Interface edits in a nanobody designed against a DUF4280 domain-containing protein

The target was a DUF4280 domain-containing protein from Bacteroidota, possibly a single domain of it: MGVLIQPEDGGTFEYIKDGATMICDKGSAPCQIKATKKVLTHNGVYSCSTIDKNPIVNTIDFAVCSITQKPCKGCISLLEWVDFKKDVFIEGKNALIDKTFINCAMGGKVQFLNSGQ

The starting nanobody, numbered sequentially along the chain like the target, was: QVQLQESGGGLVQAGGSLRLSCAASGRTSSLIVMGWFRQAPGKEREFVAAIALKWGIAKYVDSVKGRFTISRDNSKNTVYLEMNSLKPEDTAVYYCGASDGAFIGNRAILRMDYWGQGTQVTVSS

Folding the sequences together gives this model.
């Protein structure tokens, strides 16, 4: 277990933590992200970073995609997070915050409903 | 490009109920979240409840849990706040907010793109 104390928020935003709820605007169901890195917040919950875009490791699945009419294939792994915290790092990867999003290669937009608090 | 119109405010005695409505019009297809916020005299505007429109997932401030229910009717682009067991401390101007972003966490008030004009709720003892 790695320990690096992170603030729970930055005053005007919230850091994303293990268990945060994600949605895709083209998906039929939300999911909860599981952090890869073992870096804790002040409240003892793992912090999410820009590495956290793997469908299997990070438990990312939005069920039926309205674009393909088939189960989500996790195409976000092919693209990059946008609007992450550029000056905060979780074991070499940038921290995710409430406004951080990632596009799916099929055309969906993936965002956070909550921060995992 | 999105307009929000609140209704349903008024004067009610403690223990009573009110239902607030917020109708969205204009370019509403991009809206992901709508919510209710309130501002009492001499206080800052605070989060009350928000709902993710497509999935119906809601979040409430602790002081209203069990008493208030947020709901939506997507066919009318409208959200509701059912307020029960009202207390004098619920007295405030209630504002509807809406966002193209998905966030309904503690900083949701900072993420709202659109605001209504507010509706007064007064709870008398």
């Amino acid at each position: 277990m790695g320990v690096l104390i992170q603030p729970e928020d930055g005053g005007t935003f919230e850091y994303i933590k293990d268990g945060a709820t994600m949605i895709c605007d083209k998906g039929s169901a939300p999911c909860q992200i599981k952090a890869t890195k073992k870096v804790l917040t002040h409240n003892g919950v793992y912090s999410c970073s820009t590495i956290d875009k793997n469908p299997i490791v990070n438990t990312i699945d939005f069920a039926v995609c309205s674009i393909t009419q088939k189960p989500c294939k996790g195409c976000i792994s092919l693209l990059e997070w946008v609007d992450f915290k550029k000056d905060v790092f979780i074991e070499g990867k940038n921290a995710l915050i409430d406004k951080t999003f990632i596009n799916c290669a099929m055309g969906g937009k993936v965002q956070f409903l909550n921060s995992g608090q | 490009q999105v307009q929000l119109q609140e209704s349903g405010g008024g004067l009610v005695q403690a223990g009573g109920s009110l239902r607030l409505s917020c109708a969205a019009s204009g370019r509403t297809s991009s809206l992901i979240v709508m919510g209710w916020f309130r501002q009492a005299p001499g206080k800052e505007r605070e989060f009350v409840a928000a709902i993710a429109l497509k999935w119906g997932i809601a979040k409430y401030v602790d002081s209203v849990k069990g008493r208030f229910t947020i709901s939506r009717d997507n066919s009318k682009n409208t959200v509701y706040l059912e307020m029960n067991s009202l207390k004098p401390e619920d007295t405030a101007v209630y504002y509807c907010g809406a966002s193209d972003g998905a966030f309904i966490g503690n900083r949701a008030i900072l993420r709202m793109d659109y605001w209504g004009q507010g509706t007064q709720v007064t709870v008398s003892s």

All structures and effects on binding were computed predictions, and none was measured.

The first design, W55F+I104V, was predicted to destabilize the complex greatly relative to the start. Binder W55, in CDR2, had rested against target I23, C24, A29 and P30, while I104, in CDR3, had touched target L113 and formed a backbone hydrogen bond with it. The variant could not be placed reliably, so its contacts offered no explanation.

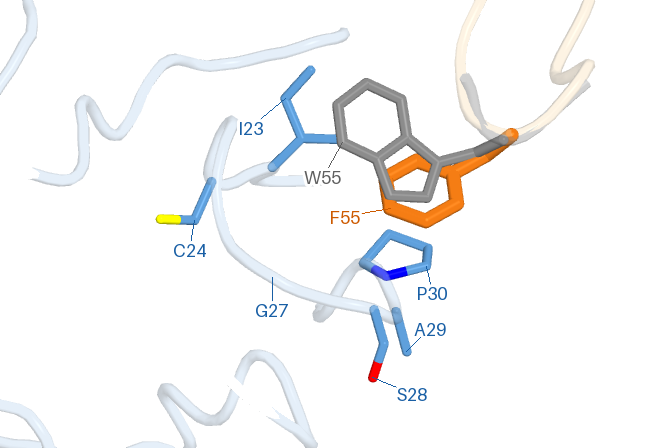
W55F near target I23, C24, A29 and P30, with the old side chain gray, the new one orange and target residues blue. Throughout, dashed lines are the polar contacts of just the one model drawn; only those that persist from model to model count as bonds in the text.

Against the starting design, W55F+L110D was predicted to give a poorer binder. The smaller ring at position 55 kept target I23, A29 and P30 but exchanged C24 for S28. In CDR3, aspartate 110 touched target T12 as leucine had. Either edit could have caused the loss.

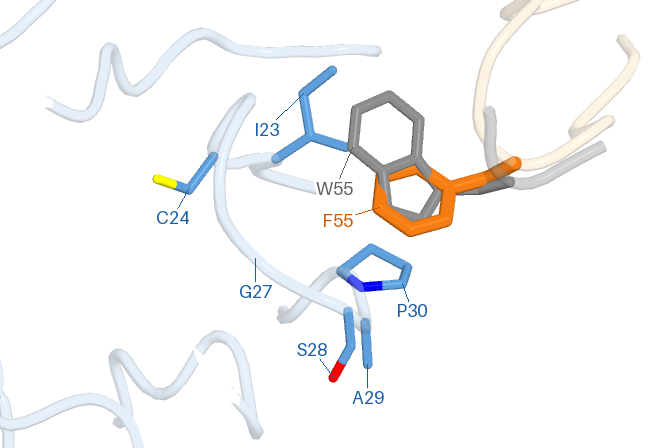
W55F near target I23, C24, S28, A29 and P30.

For G101H+A102W, the prediction was sharply reduced binding. In CDR3, G101 had grazed target Q111 and A102 had lain against target I23 and Q111. No reliable binding arrangement emerged, possibly because bulky side chains did not fit where these small residues had been.

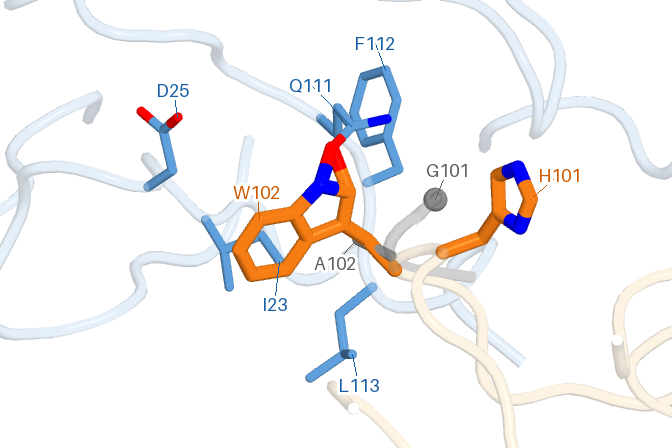
G101H+A102W near target I23, D25 and Q111.

With W55I alone, the modelled grip on the target loosened greatly, and the binder's placement was uncertain. Isoleucine is hydrophobic but lacks tryptophan's broad, flat face, which suggested that hydrophobicity alone did not satisfy the surface around target I23 and P30.

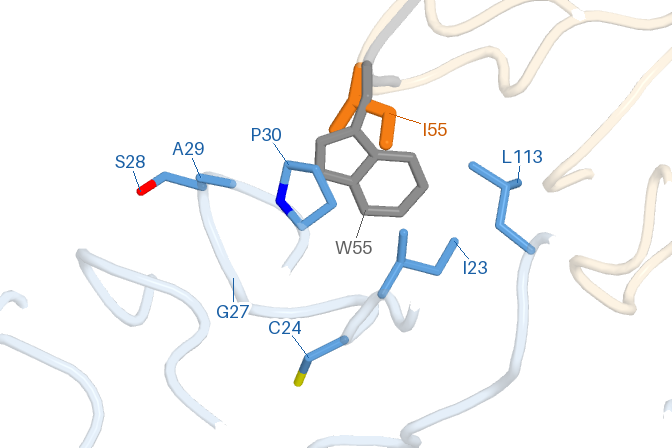
W55I near target I23, C24, A29 and P30.

The CDR3 pair D100P+F103Y brought a predicted increase in binding and became the best design so far. Binder Y103 still lay against target D98, L113 and N114, and hydrogen-bonded to target E14, which phenylalanine had only touched. Binder N106 gained a hydrogen bond to the same glutamate, and the binder's A102 backbone gained one to target Q111. Position 100 only brushed target Q111 before and after, although proline may have stiffened the loop. Neither edit could be credited separately.

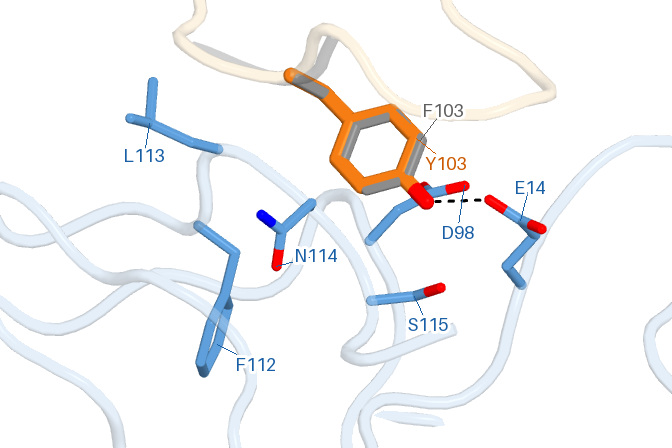
F103Y near target E14, D98, L113 and N114.

Following W55Y+G101S on this new background, the nanobody was expected to bind much more weakly. Binder Y55 kept tryptophan's contacts with target I23, A29 and P30 and added hydrogen bonds to the target backbone at C24 and G27. Serine 101, like glycine, scarcely reached target Q111. These contacts did not explain the loss.

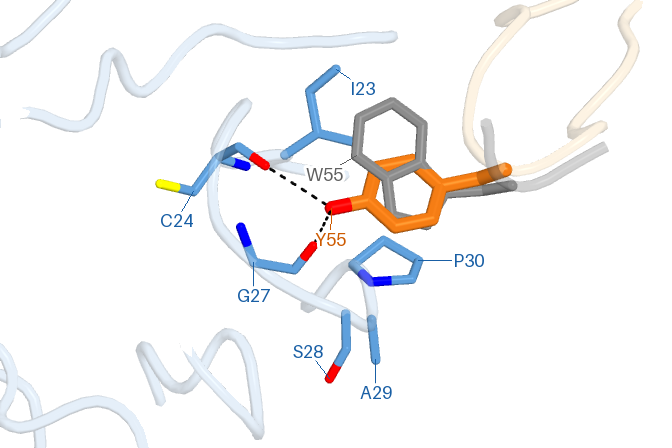
W55Y near target I23, C24, G27 and P30.

W55Y+Y103F was predicted to destabilize the complex markedly. Binder Y55 again bonded to the target backbone, but neighbouring K54 lost its bond to target D25. Removing the hydroxyl at position 103 ended its hydrogen bond to target E14, and the bonds recently gained by binder A102 and N106 also disappeared. This fitted a role for the hydroxyl, though W55Y could also have been responsible.

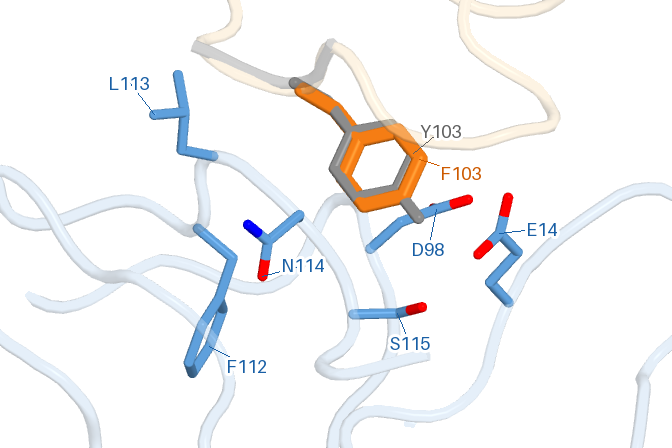
Y103F near target E14, D98, F112 and L113.

Compared with the best design so far, Y103I gave a far poorer predicted binder. Isoleucine touched only target D98, giving up the hydrogen bond to E14 and the contacts with L113 and N114. An aromatic ring was probably needed to span these separate target loops.

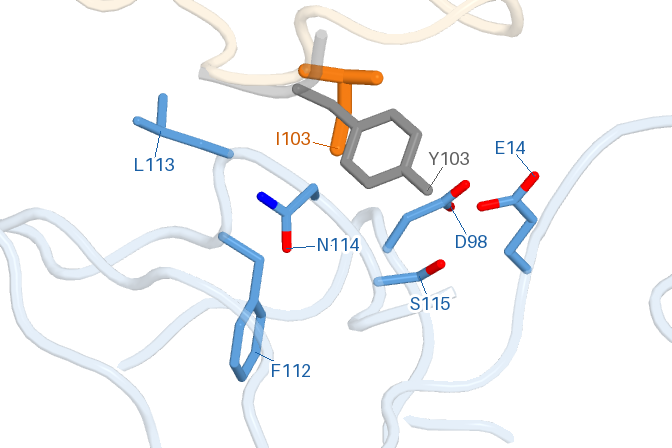
Y103I near target E14, D98, L113 and N114.

K54R+G105F was computed to reduce binding substantially. In CDR2, K54 had bonded to the target backbone at D25 and G27, whereas arginine reached only D25. In CDR3, F105 leaned on target L113 in place of glycine's backbone hydrogen bond, and binder I57 lost contact with target P30 and L113. The new ring may have displaced I57, but the edits were not tested apart.

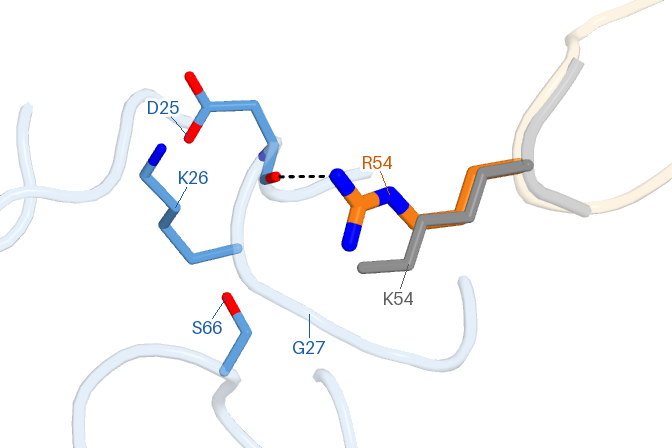
K54R near target D25, K26 and G27.

The predicted grip of the I57Y+R107P variant loosened. Binder Y57 preserved isoleucine's contacts with target P30 and L113. In CDR3, R107 had bonded to the backbone of target G10 and lain along T12, F13 and E14, while proline made no lasting contact and the binder settled differently. Losing the long side chain seemed the likelier cause.

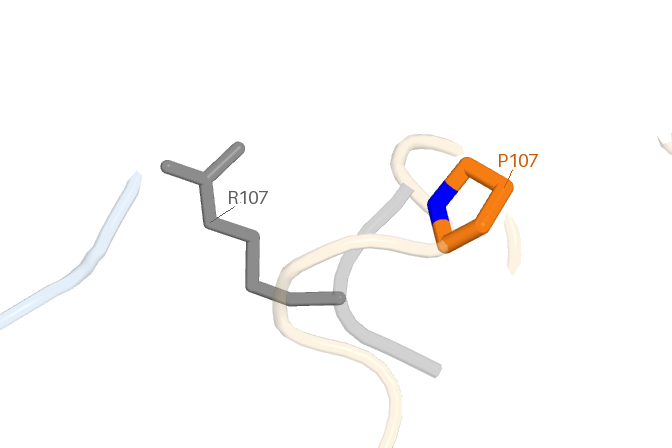
R107P, with the old binder superimposed on the new pose and no target residue close enough to be drawn.

I104K produced a large decrease in computed binding. Lysine hardly met target L113, losing both isoleucine's packing and its backbone hydrogen bond, and nearby binder A102 lost contact with target I23. A flexible, charged side chain appeared ill suited to this place beside a leucine.

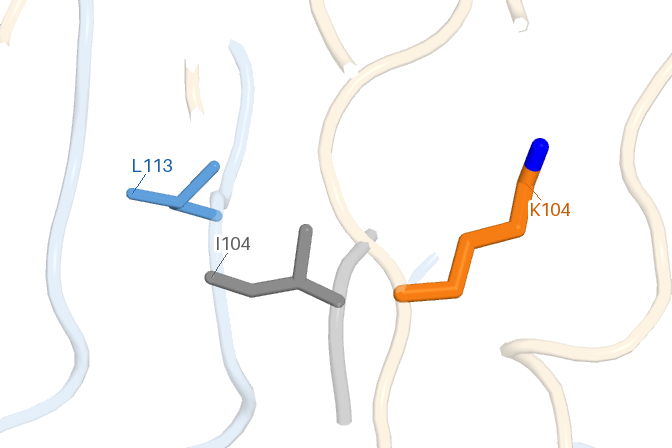
I104K near target L113, with the old binder superimposed on the new pose.

Following R107Y, the nanobody was predicted to bind more strongly, and the edit joined D100P+F103Y in the best design so far. Tyrosine kept arginine's contacts with target T12, F13 and E14. In place of the bond to target G10, it both touched and hydrogen-bonded to target D9 and G11, the latter through the backbone. A rigid ring with a polar tip probably matched this loop better than a flexible, charged chain.

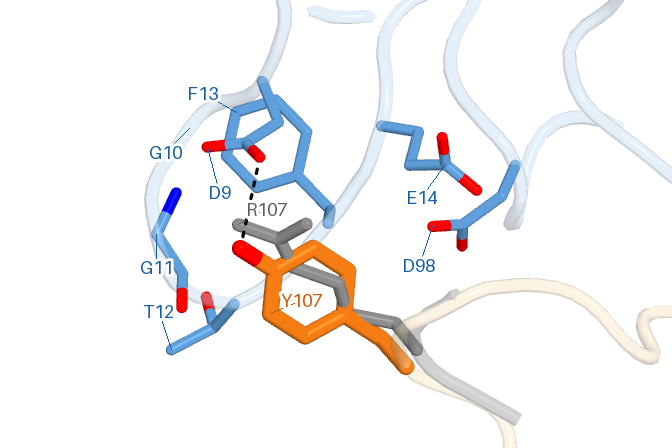
R107Y near target D9, G11, T12, F13 and E14.

Y107I was predicted to destabilize this new complex. Isoleucine held none of tyrosine's contacts with the target loop from D9 to E14. The binder moved, and its L110 and R111 let go of target T12, suggesting that residue 107 helped anchor this stretch of CDR3.

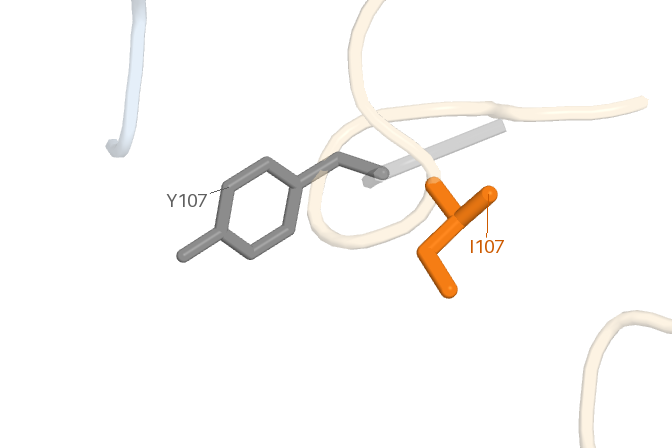
Y107I, with the old binder superimposed on the new pose and no target residue close enough to be drawn.

Against the best design so far, G105D+Y107D gave a much poorer predicted binder. Where glycine had skimmed target E14 and L113, binder D105 touched target N114 and put a negative charge near E14. Binder D107 lost tyrosine's hold on the loop. Repulsion from this acidic region and lost packing may both have contributed.

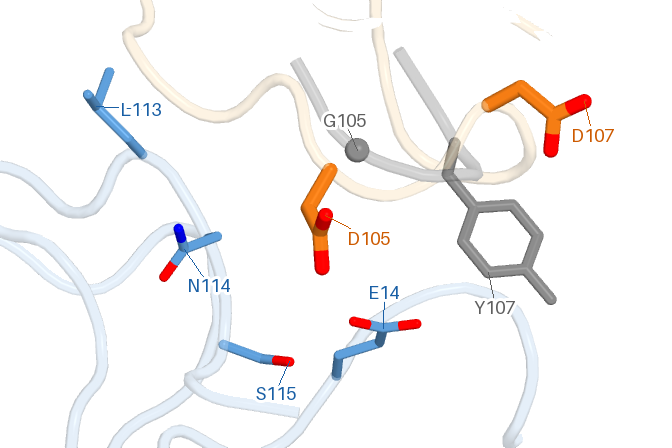
G105D+Y107D near target E14, L113 and N114, with the old binder superimposed on the new pose.

For A102W alone, the prediction was greatly reduced binding. Tryptophan kept alanine's contacts with target I23 and Q111 and also reached D25 and K109. However, hydrogen bonds from binder K54 to target D25 and from the binder's P100 backbone to target Q111 were lost. The added bulk seemed to disturb its neighbours more than it helped.

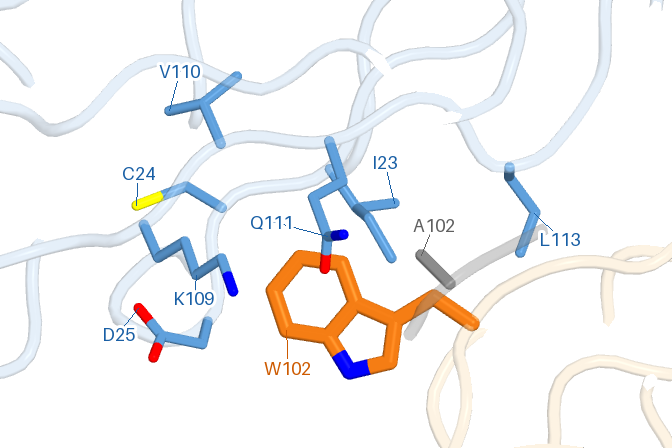
A102W near target I23, D25, K109 and Q111.

With I104H, the modelled grip loosened. Histidine retained the backbone hydrogen bond with target L113, but the backbones of binder P100 and A102 no longer bonded to target Q111. Isoleucine may therefore have helped to shape the loop, and the surviving bond might explain why histidine cost less than lysine had.

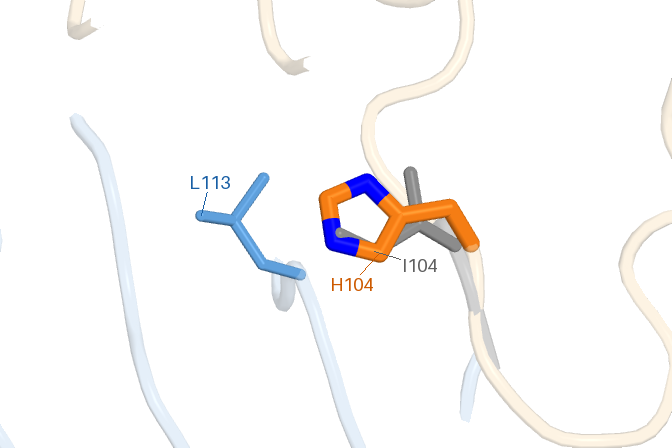
I104H near target L113.

P100G+G101E led to a predicted decrease in binding. Glycine lost proline's backbone hydrogen bond to target Q111, and position 101 remained in only marginal contact with that residue. Backbone bonds from binder A102 to target Q111 and from binder Y103 to target F112 also went. A more flexible loop was a plausible cause, although the added charge could not be excluded.

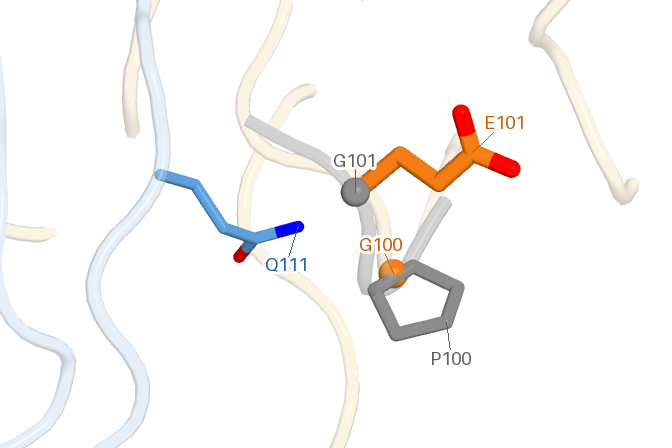
P100G+G101E near target Q111.

The best design overall carried D100P+F103Y+R107Y, had a confidently modelled interface and was predicted to bind better than the start: QVQLQESGGGLVQAGGSLRLSCAASGRTSSLIVMGWFRQAPGKEREFVAAIALKWGIAKYVDSVKGRFTISRDNSKNTVYLEMNSLKPEDTAVYYCGASPGAYIGNYAILRMDYWGQGTQVTVSS

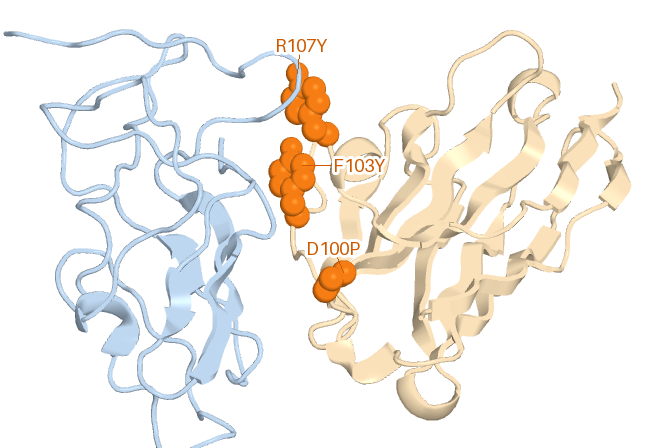
The final complex, with the target pale blue, the binder pale orange and side chains that differ from the start as orange spheres.

Overall, the predictions favored an interface carried by three aromatic binder residues: tryptophan at 55 against target I23, A29 and P30, tyrosine at 103 between target E14, D98 and N114, and tyrosine at 107 along the target loop from D9 to E14. They also favored a CDR3 backbone bonded to target Q111 through L113, with proline at 100, a small alanine at 102 and a hydrophobic isoleucine at 104. Single edits argued for avoiding isoleucine at the aromatic positions, tryptophan's bulk at 102, and lysine or histidine at 104. Smaller rings at 55, arginine in place of K54, replacement of the glycines at 101 and 105, and added acidic residues in CDR3 were also disfavored, though only in paired edits.